The target is the ribosome-associated translation inhibitor RaiA, from the Parcubacteria group.

Target sequence: MRTSIKTTRLILTSAISDYIDKKITDIEKFVDKEDQSAAVHVEIEKTTAHHHAGDIFRAEINLHIAGKDFRAEATKEDLYAALDEIKDEIIRELSSHKTKKQTLIKKGGRLIKSRLRGLSQE

Starting minibinder: MKSERERYAEAAERLVARYGGDRRAALRELARRLGVSPESVRSVLRAYDRRPERLGYAYLTLIAFAPGEDERAARAREEVEEVMREALRR

A model of the two together, with the target as the first chain:
Amino acid sequence: MRTSIKTTRLILTSAISDYIDKKITDIEKFVDKEDQSAAVHVEIEKTTAHHHAGDIFRAEINLHIAGKDFRAEATKEDLYAALDEIKDEIIRELSSHKTKKQTLIKKGGRLIKSRLRGLSQE
Amino acid sequence: MKSERERYAEAAERLVARYGGDRRAALRELARRLGVSPESVRSVLRAYDRRPERLGYAYLTLIAFAPGEDERAARAREEVEEVMREALRR
Repeated sequence: MRTSIKTTRLILTSAISDYIDKKITDIEKFVDKEDQSAAVHVEIEKTTAHHHAGDIFRAEINLHIAGKDFRAEATKEDLYAALDEIKDEIIRELSSHKTKKQTLIKKGGRLIKSRLRGLSQE
Repeated sequence: MKSERERYAEAAERLVARYGGDRRAALRELARRLGVSPESVRSVLRAYDRRPERLGYAYLTLIAFAPGEDERAARAREEVEEVMREALRR
């Protein structure tokens, strides 16, 4: 799966990169290996707290799978907690969606024919 | 088998021993080496105080604040990264 990471007001250290890569590996379990369009984009930001003291971290994940987009966002005082939360939320969204769509895709041609027939018969 | 959180916490205790005698002192010493602002140190300490089991994440957060071009800061960041990377590998 194609992966990109954008940081704002943070250095993308190898520790952050490695941490995110491990979370993406968990997400990849929900992605068909034959889906060449699959892509994940992670953004992390240290916001300058302009209404309160201290730094606040925003994490966002955008995932493109089988022509669909999934998104999760979290804002926390703990950067790594924000990363954990977007990973957990995106997996929850994928798990719910996967029950119907990725299982169909993994069955190959029958999956495709079944979807087309369903759309035609409605 | 140890969770990621447990591995990071153990690695953080090694960093505590290296930088200071207690967790707060160690984070302040690391921040001093990194050139991290006092405001950012207070933010990290506040998050850590609420979730002490997340001490490893405090270190990983501090090293991302560093400007990155100061030789002292670069060495401190590399040291933390190496310790934490080793923790992820077991």

All structures and outcomes here are computed rather than measured, with each effect judged by comparing how the predicted interfaces score.

Problem: Round 1 makes E4D in the binder's helix 1 and Y57M in helix 4. E4 forms a salt bridge with target K22, and Y57 rests against target Y19 and Y80. What happens?

Solution: Predicted binding is much weaker, so the starting design remains the parent, the one that receives the next edits. Both new residues keep the old partners, but binder A47 leaves target E77. Methionine may suit the two tyrosines less than a ring does, though the shorter acid could also matter.

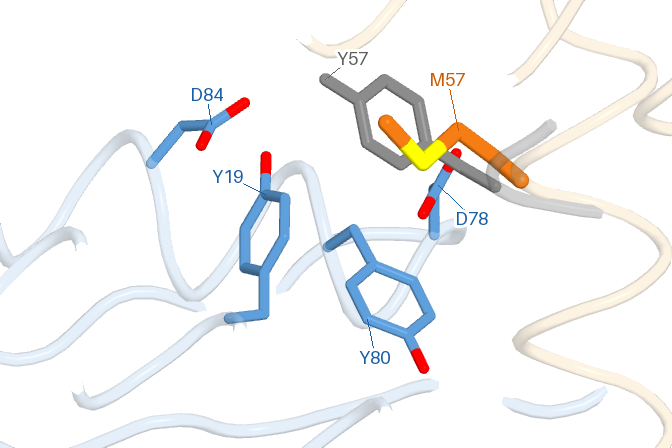
Y57M near target Y19 and Y80, with the old side chain gray, the new one orange and target residues blue. Only one of the repeated predictions is pictured each time, with dashes for its possible hydrogen bonds; only those that persist from model to model count as bonds in the text.

Problem: Round 2 makes I63L and A64W in helix 4. I63 grazes target T13, and A64 shares a backbone hydrogen bond with target I11. How does the design fare?

Solution: It is far inferior by the score and is dropped. No reliable pose emerges. Tryptophan may be too large where the backbones meet, although its effect is not isolated.

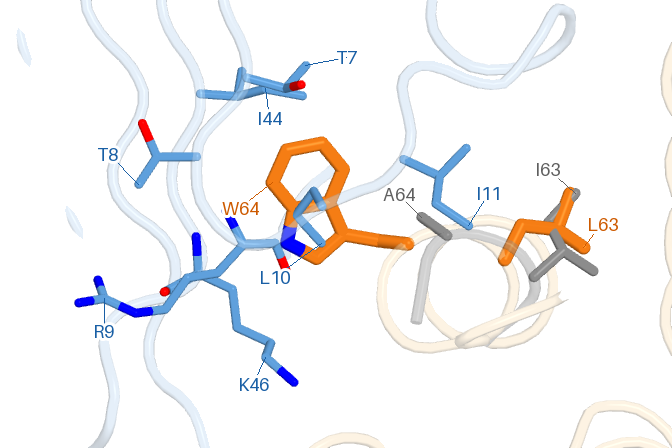
A64W and I63L, overlaid on the parent's pose, near target L10, I11 and K46.

Problem: Round 3 makes Y57F and T61N in helix 4. Y57 lies against target Y19 and Y80, and T61 against the target's F57. What do you expect?

Solution: Predicted binding is stronger, and this becomes the parent. Binder F57 keeps both tyrosine contacts, while N61 hydrogen-bonds to target D78 and the L79 backbone and touches Y80. Binder A64 trades its bond to target I11 for contact with target F57. The amide's new bonds plausibly help, but the two edits cannot be separated.

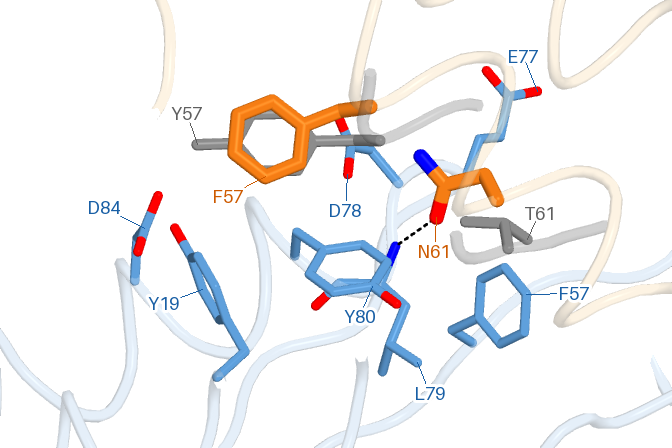
T61N and Y57F among target Y19, D78, L79 and Y80.

Problem: Round 4 makes R54I in a binder loop, where R54 forms a salt bridge with target D78. What follows?

Solution: The edit is predicted to destabilize the complex greatly and is discarded. The binder can no longer be placed with confidence. Isoleucine cannot pair with an acid, which suggests that the salt bridge is an anchor.

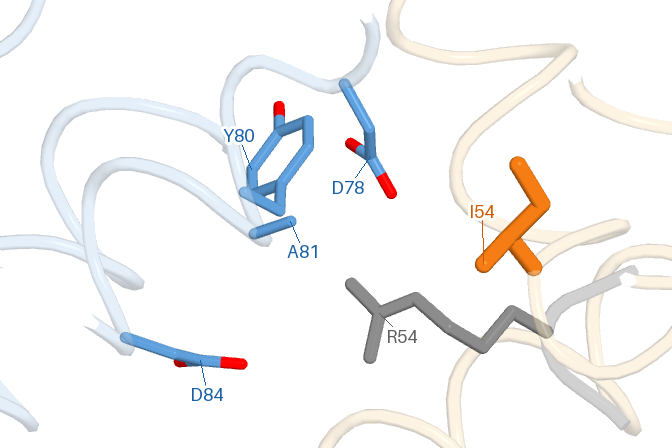
R54I beside target D78 and D84.

Problem: Round 5 makes E69R, reversing the charge of a binder loop residue that only brushes target I11. Does it matter?

Solution: The variant is expected to be a much weaker binder, and the parent stays. Its pose is uncertain, and the faint original contact does not explain so large an effect.

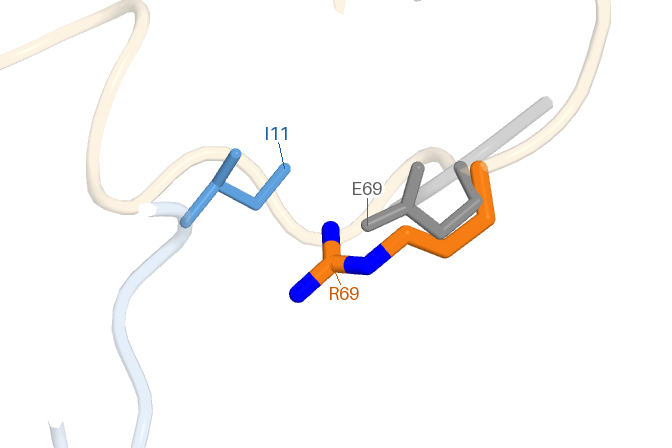
E69R next to target I11.

Problem: Round 6 makes R46L in helix 3, where R46 forms a salt bridge with target E77. Which way does the prediction move?

Solution: Predicted binding is weaker, so the edit is not kept. L46 merely skims target A53, and several other contacts shift. Losing the charge pair with this acidic loop is the likely cost.

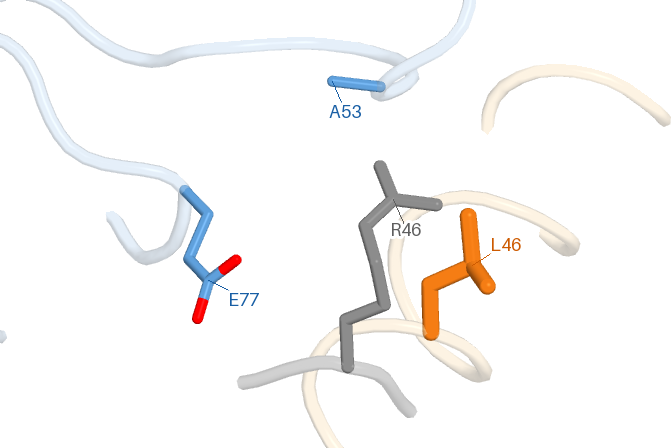
R46L with target A53 and E77.

Problem: Round 7 combines R54H and F57Y. Binder R54 pairs with target D78, and binder F57 sits against target Y19 and Y80. What is the result?

Solution: By the score, the pair is far inferior and is set aside. No dependable pose is found. Tyrosine at 57 allowed a pose in the starting design, so suspicion falls on histidine, which is shorter than arginine and mostly uncharged.

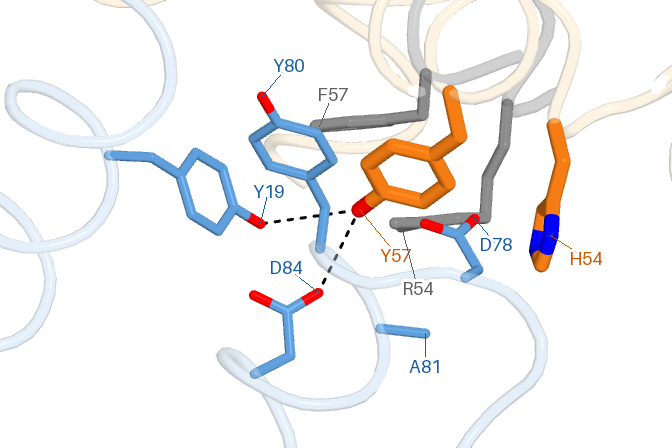
F57Y and R54H near target Y19, D78 and Y80.

Problem: Round 8 makes R46N and A64V. R46 pairs with target E77, while A64 touches the ring of target F57. How does this compare with the parent?

Solution: Predicted binding is far weaker, and neither edit survives. The binder's placement is unresolved. Asparagine lacks the charge for the salt bridge, and branched valine may crowd a tight spot; either could contribute.

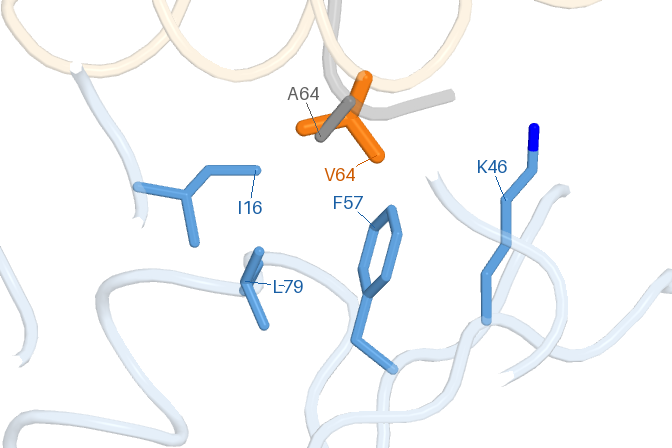
A64V near target I16, F57 and L79.

Problem: Round 9 makes A47M in helix 3, where A47 scarcely reaches target E77 and D78. What does the longer side chain do?

Solution: It is predicted to stabilize the complex, and M47 joins the parent. Methionine now lies against both target residues, probably filling space that alanine leaves empty. Even acidic side chains offer carbon atoms for packing.

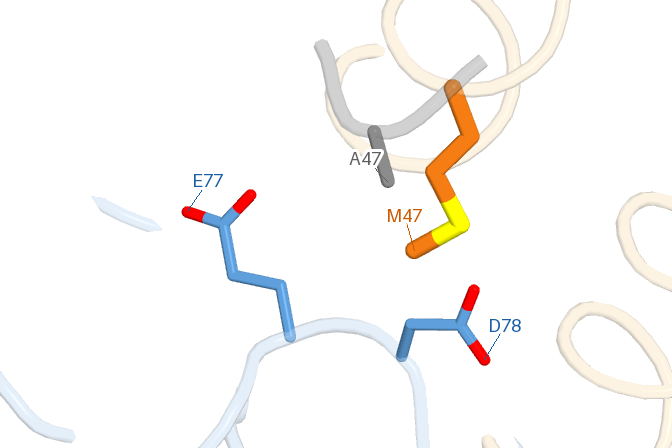
A47M beside target E77 and D78.

Problem: Round 10 pairs F57Y with E81I in helix 5. Binder F57 contacts target Y19 and Y80. E81 hydrogen-bonds to target T13 and S14 and to the backbone of S14 and A15. What is your guess?

Solution: A much weaker binder is expected, so the parent is unchanged. There is no trustworthy pose. Isoleucine cannot make glutamate's hydrogen bonds at the start of the target helix, a likely cost, though the added hydroxyl at binder position 57 may also count.

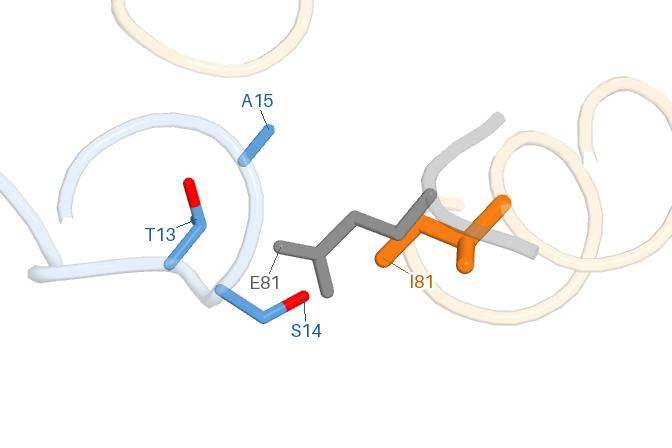
E81I, superimposed on the parent's pose, with target T13, S14 and A15.

Problem: Round 11 makes A64I and L88E. A64 touches target F57, while L88, in helix 5, has no lasting target contact. How do they fare?

Solution: Together they are predicted to destabilize the complex severely, and both are dropped. The binder finds no clear position. Crowding at 64 would fit the earlier rounds, but the new acid at 88 cannot be excluded.

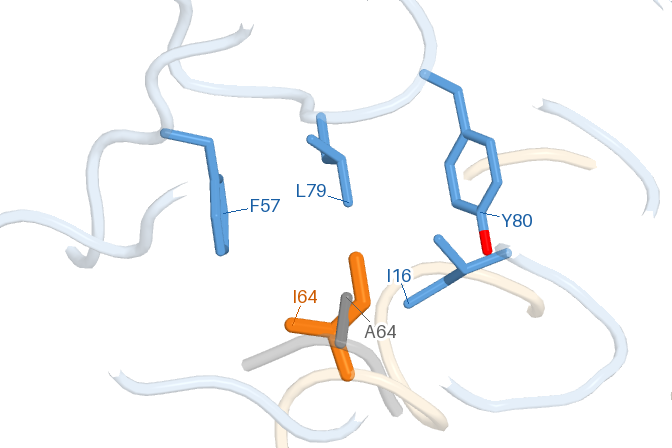
A64I among target I16, F57, L79 and Y80.

Problem: Round 12 makes S40H in helix 3 and R89Y in helix 5. S40 hydrogen-bonds to the backbone of target D55, and R89 has no regular partner on the target. What changes?

Solution: Predicted binding is much weaker, and the parent stands. H40 hydrogen-bonds to target D55 and rests against it, but the backbone bond is gone; Y89 stays unengaged. Binder R7 also comes near the like-charged target K22. The bulkier histidine may shift the binder, though the contacts give no firm explanation.

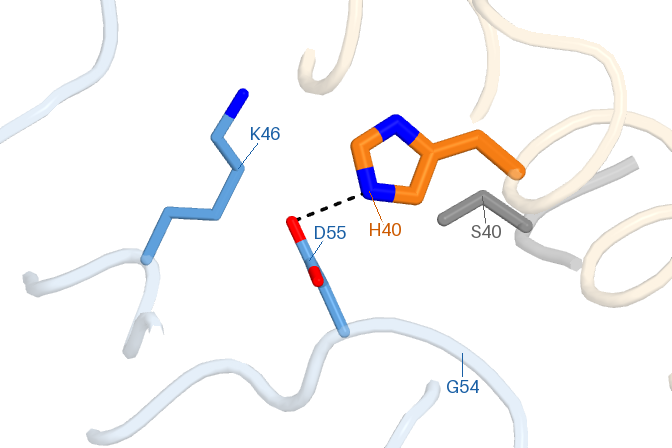
S40H near target K46, G54 and D55.

Problem: Round 13 makes A66K in the loop after helix 4, where A66 lightly touches target K46. What is the effect?

Solution: The variant is far inferior by the score and is rejected. K66 only grazes target I11. Binder F65 loses its backbone hydrogen bond to target K46, and binder M47 and A64 lose their packing against target E77 and F57, respectively. Repulsion between the lysines may displace the loop.

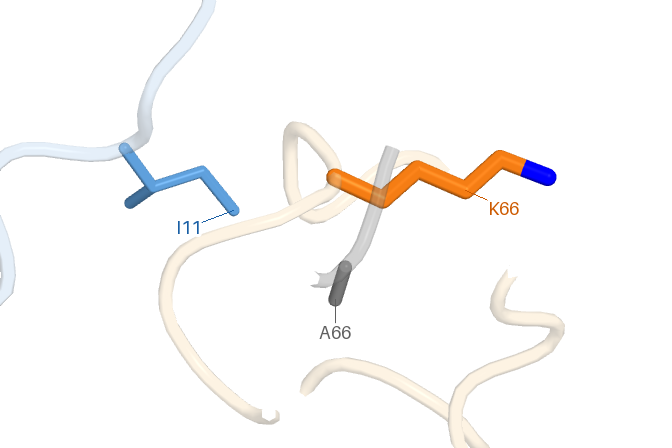
A66K beside target I11.

Problem: Round 14 makes N61Q and A64F. N61 hydrogen-bonds to target D78 and the L79 backbone, and A64 meets target F57. What would you predict?

Solution: This is expected to be a far weaker binder and is not carried forward. Its pose cannot be settled. Glutamine may overshoot asparagine's partners, and phenylalanine may not fit alanine's space.

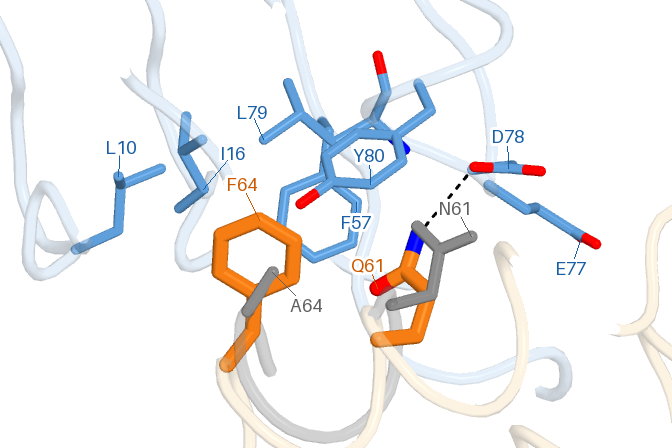
A64F and N61Q near target F57, D78 and L79.

Problem: Round 15 makes E4R and R46H. E4 touches target Y19 and pairs with K22, while R46 pairs with target E77. Where does this lead?

Solution: Predicted binding weakens sharply, so the parent is retained. R4 sits near the positive target K23, and H46 hardly reaches target E77. The loss of both salt bridges probably outweighs the contacts that binder L88 gains with target A15 and K22.

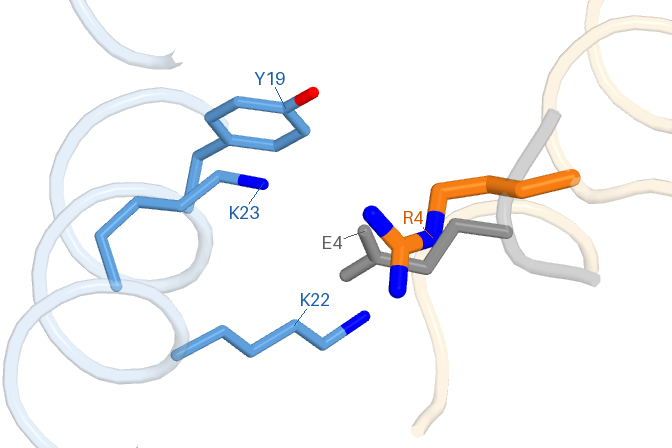
E4R with target Y19, K22 and K23.

Problem: Round 16 makes I63V in helix 4 and L88R in helix 5. Neither old residue contacts the target consistently. How does the prediction respond?

Solution: The design is superior by the score and becomes the parent. R88 hydrogen-bonds to target S14 and lies along S14, A15 and D18, while V63 just brushes target T13. Binder L60 also gains contact with target A15. Arginine's reach and polar tip seem the likelier cause, but neither edit is tested alone.

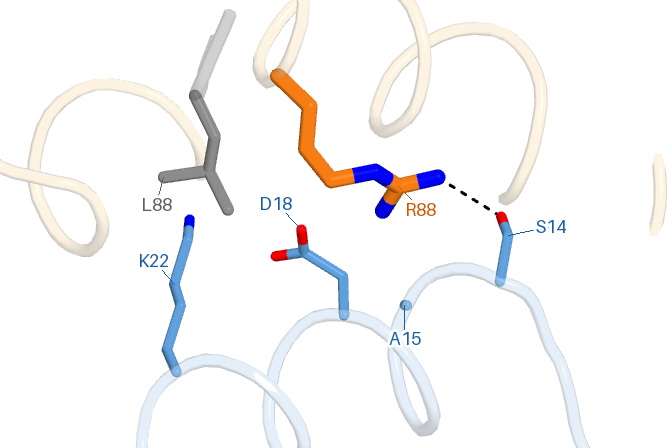
L88R beside target S14, A15 and D18.

Problem: Round 17 makes R7D in helix 1 along with R88K. R7 lies near the like-charged target K22, and R88 contacts target S14, A15 and D18. What comes of it?

Solution: The variant is expected to be a weaker binder, and both arginines stay. D7 has no stable target contact. K88 forms a salt bridge with target D18, but approaches K22 and gives up S14 and A15. Arginine's broader contact may be worth more than that charge pair, though R7D could share the blame.

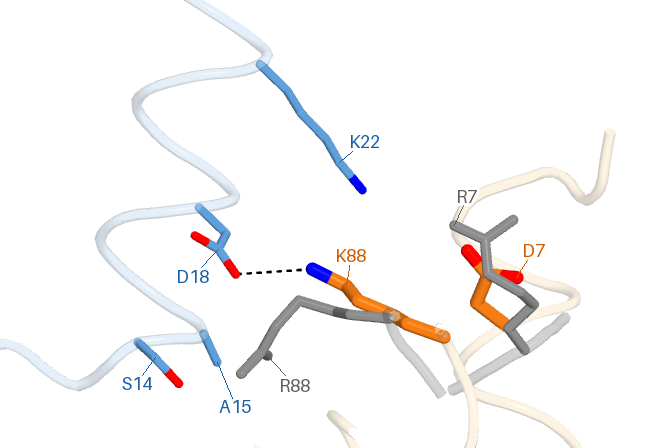
R88K and R7D with target S14, A15, D18 and K22.

Problem: Round 18 makes E81P and R88K in helix 5. E81 touches target T13, R88 lies along target S14, A15 and D18, and both hydrogen-bond to S14. How does this turn out?

Solution: The edits are predicted to destabilize the complex greatly and are discarded. No convincing pose remains. Proline removes glutamate's hydrogen bonding and may kink the helix, on top of any cost from lysine.

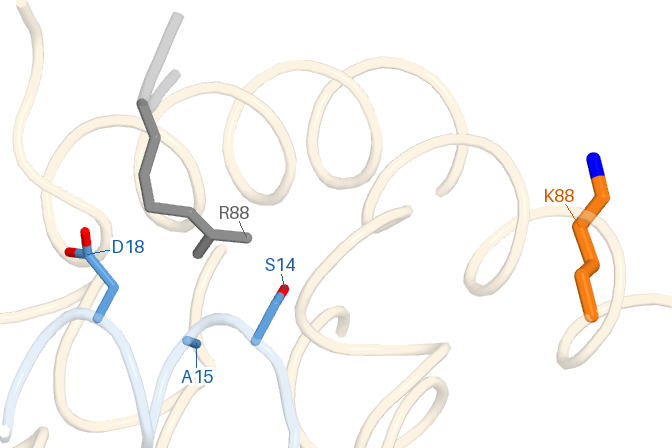
R88K, laid onto the parent's pose, near target S14, A15 and D18.

The best design overall comes from round 16 and carries A47M, Y57F, T61N, I63V and L88R. Its interface is modelled with confidence, and its predicted binding is far stronger than that of the starting design.

Final sequence: MKSERERYAEAAERLVARYGGDRRAALRELARRLGVSPESVRSVLRMYDRRPERLGFAYLNLVAFAPGEDERAARAREEVEEVMREARRR

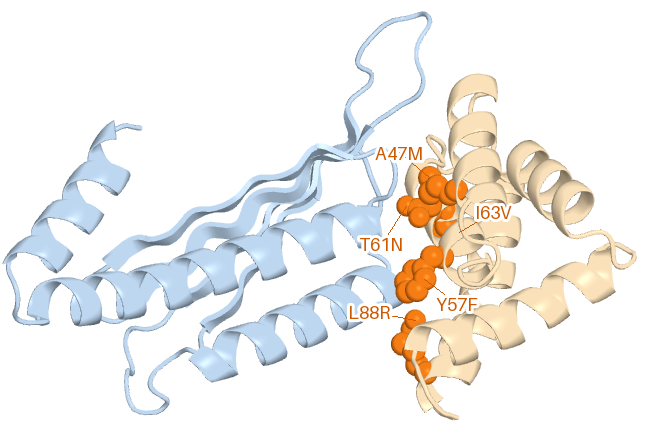
The whole final complex, with the target pale blue, the binder pale orange and side chains that differ from the start as orange spheres.

Against RaiA, the predictions favor a binder that meets the acidic target loop at E77 and D78 with arginines at 46 and 54, a methionine at 47 for packing, and an asparagine at 61 for hydrogen bonds. They favor phenylalanine at binder position 57 against target Y19 and Y80, and glutamate at 81 and arginine at 88 to bond with target S14. The best design also keeps binder E4 paired with target K22, a small S40 against the backbone of target D55, and binder L60 and F65 against target Y80 and F57, respectively. Among these preferences, those at 46, 47 and 54 rest on single edits; the others are inferred from paired edits or from contacts alone.

The predictions argue against removing the salt bridges to the acidic loop, placing a positive residue at binder position 66 or 69, and putting isoleucine or proline at 81. They also favor keeping alanine at binder position 64, beside target F57, since every larger residue tried there, always alongside another edit, leaves the binder without a reliable pose.